# A minibinder against a Reichenbachiella phosphatase

The target is a phosphatase from Reichenbachiella, possibly a single domain of it.

Target sequence: MNPLFSGECEAILFDMDGVIIDSEPICREVVDEMLHERGVAITADIHNTYVGQKTSVMWKDFILRFAWQEDYRSLTEESDHRYLTYIEERSLAPIAGILDLLEHFQSLHKKMIVASSATGYNIRLVLDKFGISKYFTGYVSSDEVKQAKPNPDIFLLAAERLGLKAHQCVVIEDSHNGILAAQAAGMQSIGYQNVNSGKQDLSQATVVVNALYEIKDIVC

Starting binder: MSAELQKAIYALLQFLSPDEKEKALDALFAAQEKRKAAGNDDFSLELFLDALKSGVTDDDRYYGR

A model of the two together, with the target as the first chain:
Amino acid sequence: MNPLFSGECEAILFDMDGVIIDSEPICREVVDEMLHERGVAITADIHNTYVGQKTSVMWKDFILRFAWQEDYRSLTEESDHRYLTYIEERSLAPIAGILDLLEHFQSLHKKMIVASSATGYNIRLVLDKFGISKYFTGYVSSDEVKQAKPNPDIFLLAAERLGLKAHQCVVIEDSHNGILAAQAAGMQSIGYQNVNSGKQDLSQATVVVNALYEIKDIVC
Amino acid sequence: MSAELQKAIYALLQFLSPDEKEKALDALFAAQEKRKAAGNDDFSLELFLDALKSGVTDDDRYYGR
């Protein structure tokens, strides 16, 4: 039996949110905290409608929903700040299986890079928090591309920084748009079914896994 | 914007796809920003509907920079 991606795979391109850090519960806690301060609450179903959307879009929607007079920019800045403070100050672990996976790929001499919709500051904070910067050649952030996933730009730039062609790269993603971005880049992908990412259509992924530990059996 | 108007706009937004909703919200808040800058903070359902109807080009979709 031939493991998928072996032989041609020289690099692994990691999404961050929902793959390295389980960021959705943190975002929910920050949002709920800010809503509670304003005397309101929302259900998990309503939270799920915002998964994957820009924070500014969510705050614009809440301003209308709750008839607030606040500036959405102030709300966005505050929620972004609280999110980063949460990461800095709380005891957090990366998503189960990530540390083992990083050791595995390092032992196979695979190049590794983060390609994330987060800002460069957010990426550095997460990688430093988990002590995993040493595994990655670097990162590509939303600051460095003009078009977000599902456009392939972020993954194409990541491959370029590694000096590799698309067929030499495998993407690990938890989102519909991330899988479509990998496909548009001409890259194979592993869709990680993260229960906190809401319903994501990962059907276009080369392979779908339910735990990051499974990836060690796929990429050898 | 009155509470009744905000609730009406919110209700209309629930019929949109996520991409359409983002565009509508951006158009709405960009229009409101231009009116505030001109010293007129009136915002109306008509202005919102006109922003939706304007046929946003790719350039017009990036309000407020």

All structures and binding effects described here come from computational prediction, and none has been measured.

## Binder helices 1 and 2

The first design combines I9H, E22Y and L28I, and is predicted to bind more weakly than the starting binder, our initial reference. In the reference, binder Glu22 forms a salt bridge with target Lys54 and lies against Val57, while binder Leu28 rests on target Leu64 and binder Ile9 only grazes it. The variant cannot be placed reliably on the target. Lost charge pairing or a poorer fit around Leu64 could be responsible, but the mutations cannot be separated.

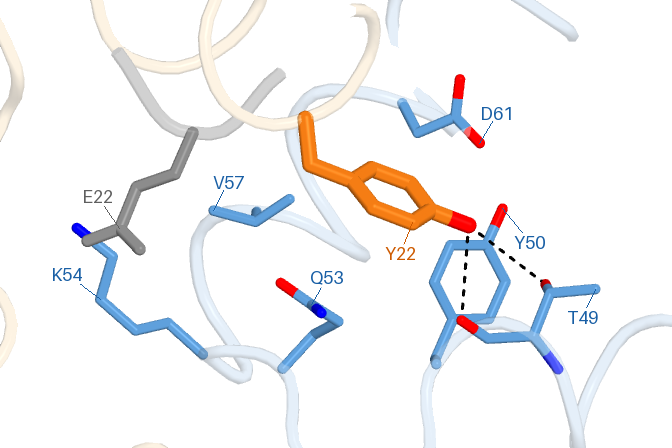
E22Y is shown near target Lys54, Val57 and Asp61, with the old side chain in gray, the new one in orange and target residues in blue. Dashes in these pictures mark polar contacts in a single prediction; the description keeps to bonds found in a majority of the models.

K21E with L25F is predicted to destabilize the complex severely. Binder Lys21 pairs with target Asp61, and binder Leu25 lies against target Lys60. Glutamate would put like charges together, and phenylalanine may be too bulky for the leucine's space. With no dependable binding mode for the variant, both explanations remain inferences.

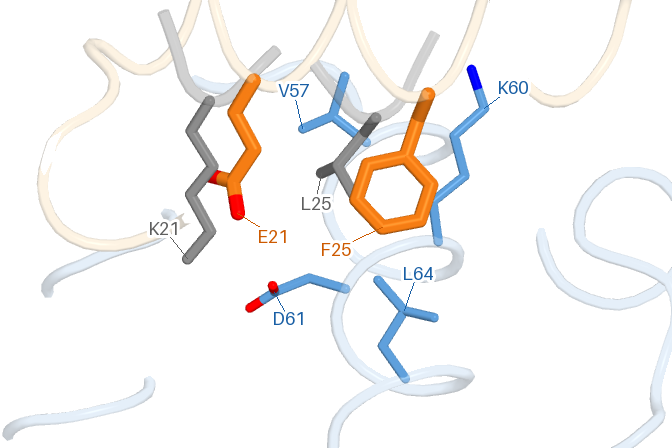
L25F and K21E are overlaid on the earlier pose beside target Val57, Lys60, Asp61 and Leu64.

The pair K7I and K21H is expected to hurt. Binder Lys7 only brushes target Leu64, so the more obvious loss is Lys21's salt bridge to target Asp61, which a shorter, mostly uncharged histidine would struggle to replace. The model leaves the binder's position uncertain, and K7I may contribute too.

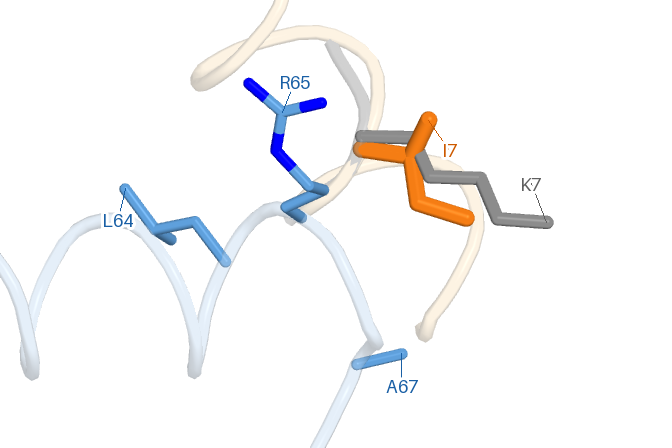
K7I is shown near target Leu64, Arg65 and Ala67.

On its own, F29E is predicted to weaken binding greatly. The ring of binder Phe29, on helix 2, sits against target Lys60, Ile63, Leu64 and Tyr72, a largely nonpolar surface if the lysine's carbon chain is included. No convincing complex emerges with glutamate, probably because a small charged group cannot cover that surface as the ring does.

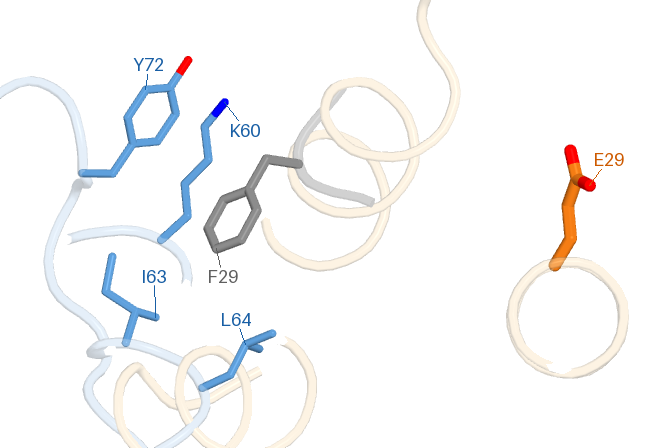
F29E is overlaid on the earlier pose among target Lys60, Ile63, Leu64 and Tyr72.

A design carrying Y10V, F29W and E33Q is expected to hurt badly. In the reference, binder Tyr10 lies across target Asp61, Leu64 and Arg65, hydrogen bonding to the arginine, and binder Glu33 forms a salt bridge with target Arg73. The mutations shrink one aromatic residue, enlarge another and remove a charge. Any of these could explain why the variant finds no clear placement.

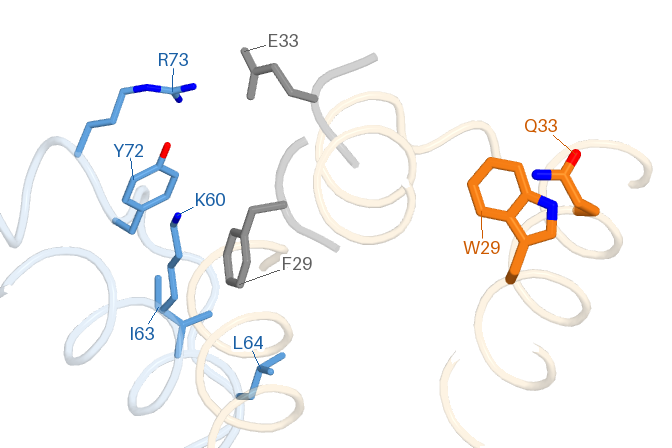
F29W and E33Q are overlaid on the earlier pose near target Lys60, Ile63, Leu64, Tyr72 and Arg73.

D26N leaves predicted binding essentially unchanged. On helix 2, the salt bridge from binder Asp26 to target Lys60 becomes a hydrogen bond from asparagine, and elsewhere binder Lys7 settles against target Ala67. The negative charge appears dispensable here. The starting binder remains the reference.

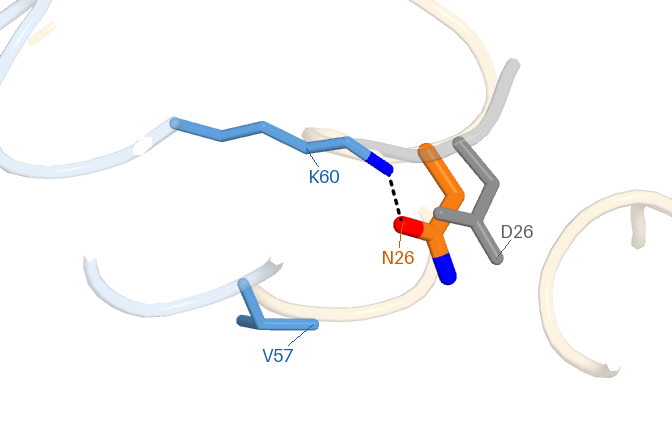
D26N is shown beside target Val57 and Lys60.

With F29N, the complex is predicted to be far less stable. Asparagine removes the binder's ring from target Lys60, Ile63, Leu64 and Tyr72, and the docking becomes unreliable. Since a neutral polar residue fares as poorly as glutamate, the likely problem is lost nonpolar bulk more than added charge.

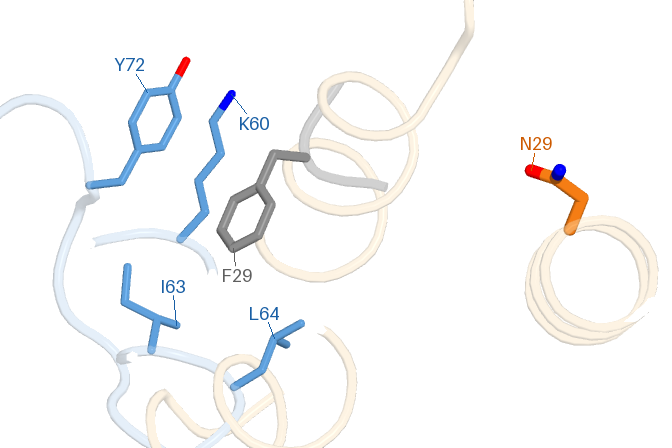
F29N is overlaid on the earlier pose among target Lys60, Ile63, Leu64 and Tyr72.

## The binder's tail and the helical face

Y62D is predicted to stabilize the complex. Binder position 62 lies in the C-terminal loop, where neither tyrosine nor aspartate makes a persistent target contact in this comparison. The binder shifts on the target, and its Lys7 comes to rest on target Ala67, but the contacts do not really explain the gain. Y62D is carried forward in the new reference.

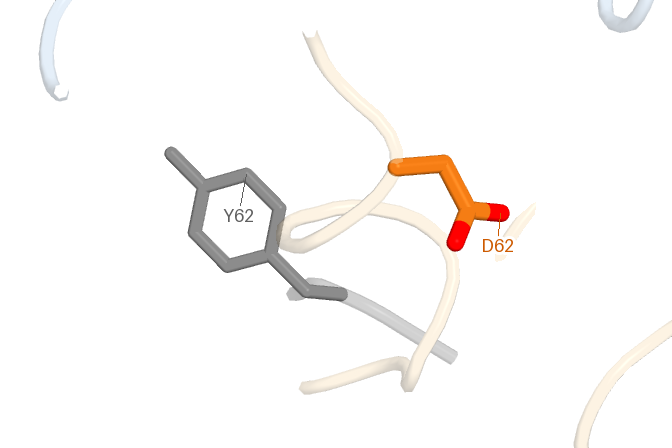
Y62D is shown with the old binder overlaid on the new pose, and no target residue is near enough to draw.

In this background, F29E is predicted to bind more weakly than the reference. This time the glutamate can be located: it forms a salt bridge with target Lys60 in place of the ring's packing on Lys60, Ile63, Leu64 and Tyr72. Binder Lys21 and Glu22 gain packing on target Asp61 and Lys54, respectively. However, binder Leu25 loses the contact it has with Asp61 in the reference, and binder Glu33 loses its salt bridge to target Arg73. The new charge pair seems poor compensation for the ring.

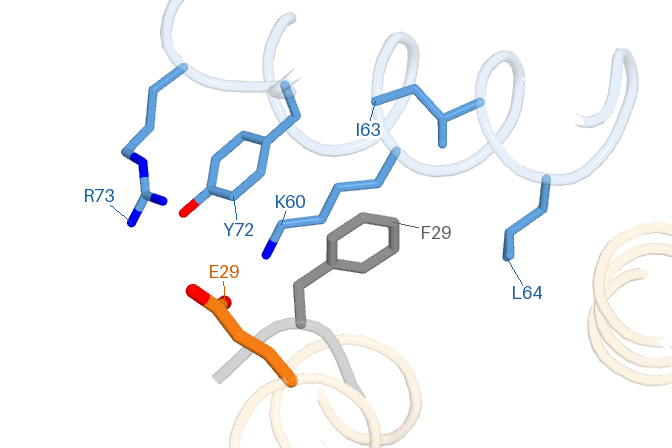
F29E is shown among target Lys60, Ile63, Leu64, Tyr72 and Arg73.

Together, Q6N, E22Q and L25M are predicted to destabilize the complex sharply. Binder Gln6, on helix 1, hydrogen bonds to the backbone of target Ile63 and Trp68 and to Gln69, while resting on Leu64 and Ala67. Asparagine may be too short to do the same. The other mutations remove the charge that pairs binder Glu22 with target Lys54 and reshape binder Leu25's contact with target Lys60 and Asp61. The resulting pose is too uncertain to assign blame.

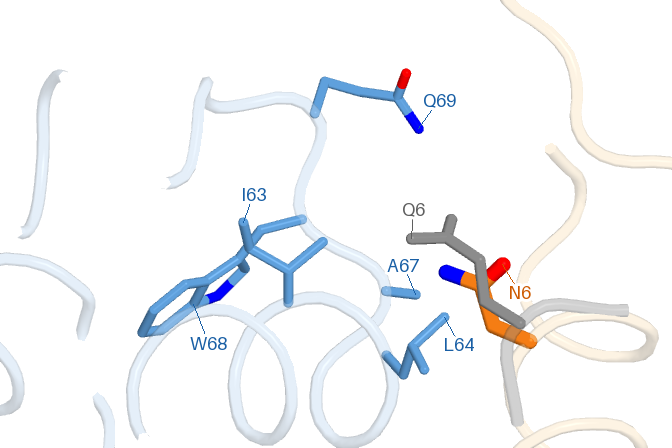
Q6N is shown beside target Ile63, Leu64, Ala67, Trp68 and Gln69.

The combination of A3L, K21A and R65S is expected to hurt a great deal. Binder Ala3 only skims target Ala67, and the binder's own Arg65, at the tip of its tail, has no consistent partner in the reference. The variant does not dock convincingly. Removal of the salt bridge between binder Lys21 and target Asp61 is a plausible cause, though it is not isolated.

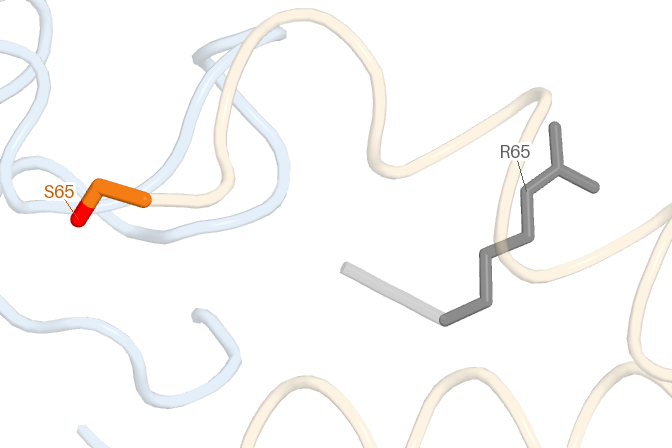
Binder mutation R65S is overlaid on the earlier pose, with no target residue close enough to draw.

For K21L with F29L, predicted binding is much weaker. Leucine at binder position 21 cannot pair with target Asp61. At position 29 it stays hydrophobic but offers less surface to target Lys60, Ile63, Leu64 and Tyr72. No trustworthy arrangement is found, and either loss could be enough.

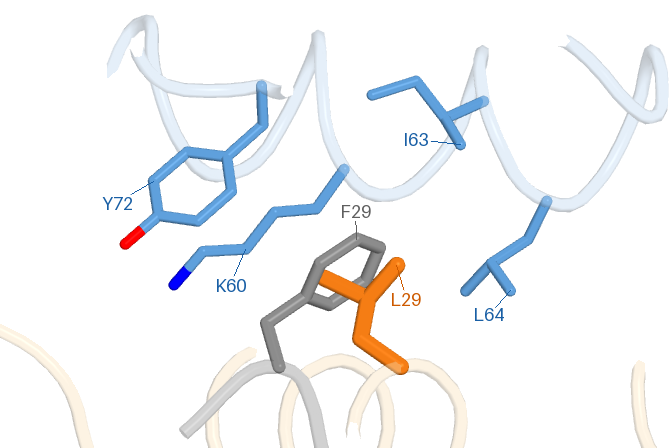
F29L is shown among target Lys60, Ile63, Leu64 and Tyr72.

## The binder's aromatic residues and the surrounding rim

K7M with E33T is expected to make little difference. Binder Lys7's packing on target Ala67 gives way to glancing methionine contacts with target Leu64, Arg65 and Ala67. Threonine at binder position 33 hydrogen bonds to target Arg73, replacing the salt bridge. Both positions seem tolerant, unless their effects cancel, and the reference stays as it is.

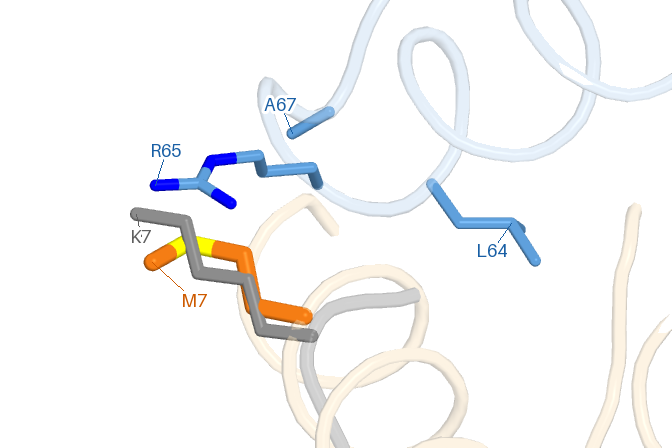
K7M is shown near target Leu64, Arg65 and Ala67.

D26H is also about neutral for predicted binding. Histidine hardly reaches target Lys60, the aspartate's salt-bridge partner. The binder shifts, and its Leu25 loses contact with target Asp61. As with asparagine, giving up this salt bridge appears to cost little, but the mutation is not kept.

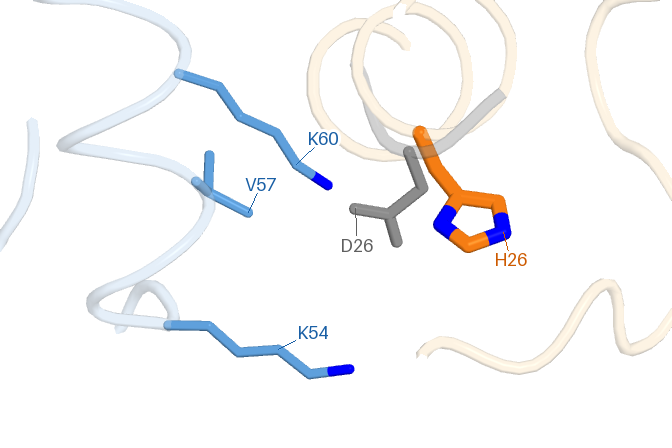
D26H is shown near target Lys54, Val57 and Lys60.

F29Y is predicted to destabilize the complex. Tyrosine keeps the packing on target Lys60, Ile63 and Tyr72 and adds hydrogen bonds to target Asp71 and the Tyr72 backbone, but it no longer packs on Leu64. Binder Glu22 gains packing on target Lys54, while binder Gln6 loses its hydrogen bond to the target Ile63 backbone and its contacts with Leu64 and Ala67. Accommodating the hydroxyl may pull the binder away from the Leu64 region, costing more than the new bonds return.

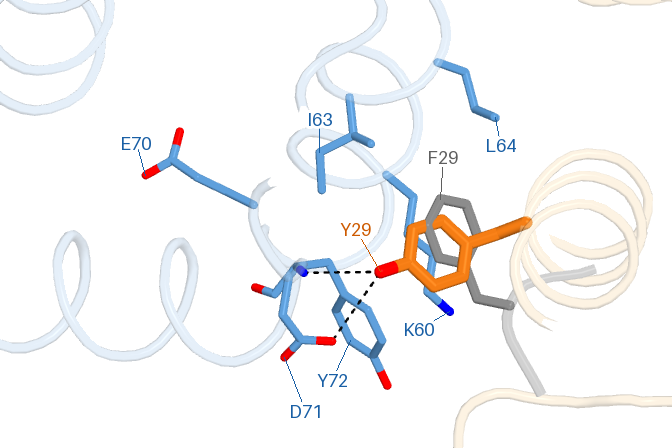
F29Y is shown among target Lys60, Ile63, Leu64, Glu70, Asp71 and Tyr72.

Y10F with E33D is predicted to bind more tightly. Binder Phe10 keeps the ring on target Asp61, Leu64 and Arg65 while giving up the hydrogen bond to that arginine. The shorter binder Asp33 retains the salt bridge to target Arg73, and binder Leu25 loses contact with Asp61. The hydroxyl seems unnecessary, although the contacts reveal neither why the design gains nor which mutation is responsible. Both join Y62D in the reference.

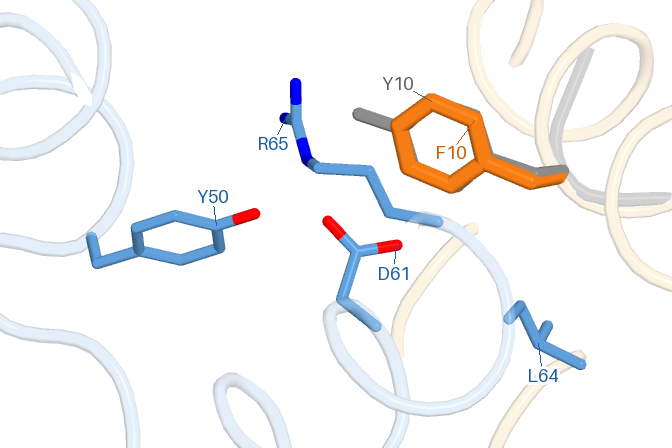
Y10F is shown beside target Tyr50, Asp61, Leu64 and Arg65.

The combination of I9L, D26N and L47S is expected to help. Binder Leu9 grazes target Leu64 as isoleucine does, Asn26 trades the salt bridge to target Lys60 for a hydrogen bond, and position 47 on binder helix 3 has no lasting target contact either way. Elsewhere, binder Leu25 gains packing on target Asp61 and Leu64, and the binder's Met1 backbone hydrogen bonds to target Gln69. Binder Glu22 loses its salt bridge to target Lys54, and binder Phe43 leaves Leu64. D26N alone is neutral in the starting binder, so the gain may reflect the other mutations or a combined adjustment in fit. All three are kept.

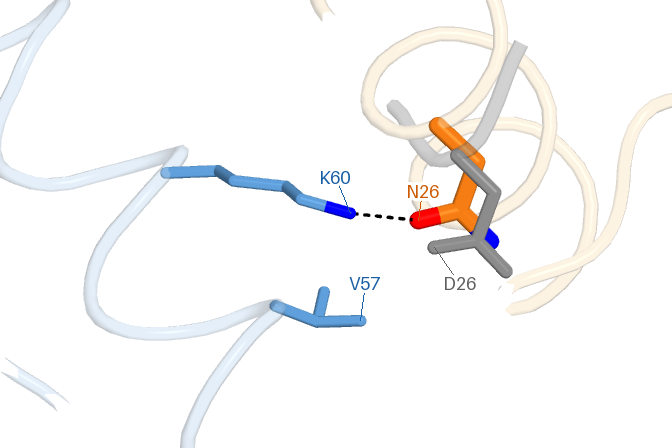
D26N is shown beside target Val57 and Lys60.

## The whole interface

The best design carries I9L, Y10F, D26N, E33D, L47S and Y62D. It is predicted to bind much more tightly than the starting binder, and its interface is modelled with confidence.

Final binder: MSAELQKALFALLQFLSPDEKEKALNALFAAQDKRKAAGNDDFSLESFLDALKSGVTDDDRDYGR

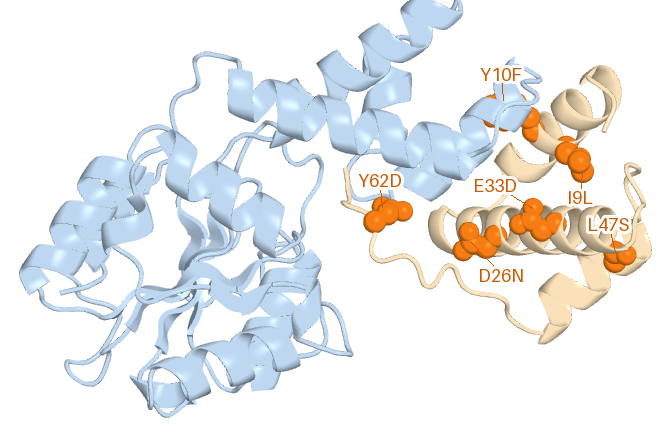
The final complex shows the target in pale blue and the binder in pale orange, with side chains that differ from the start as orange spheres.

In this model the binder's tail also lies on the target. Binder Asp58 hydrogen bonds to target Ser56 and pairs with Lys60. Binder Asp62 rests on target Lys54 and Thr55 and hydrogen bonds to Thr55 and Ser56, while binder Tyr63 packs on target Tyr83 and Ala118. Binder Arg65 reaches target His47, Tyr50, Gln53 and Met58 and forms a salt bridge with Glu24, though it sits near the like-charged Arg28. These contacts are not evident when Y62D is introduced, so they are an uncertain explanation for its benefit.

The predictions favor a binder that covers the target helix around Leu64 with nonpolar side chains. The clearest preference is phenylalanine at binder position 29, against target Lys60, Ile63, Leu64 and Tyr72. Glutamate, asparagine and even tyrosine each weaken predicted binding there. The best design supports this contact with Phe10, Leu25 and Leu28, and keeps Gln6 to reach the target backbone at Ile63 and Trp68. Lysine at binder position 21, facing target Asp61, also looks worth keeping: every design that replaces it fares worse, although each carries other mutations too.

The rim is more forgiving. Binder position 26 accepts aspartate, asparagine or histidine near target Lys60, position 33 accepts an acid or a small hydrogen-bonding residue near target Arg73, and aspartate is favored over tyrosine at position 62. Above all, the predictions argue against giving up close packing around target Leu64 in exchange for an extra hydrogen bond or salt bridge.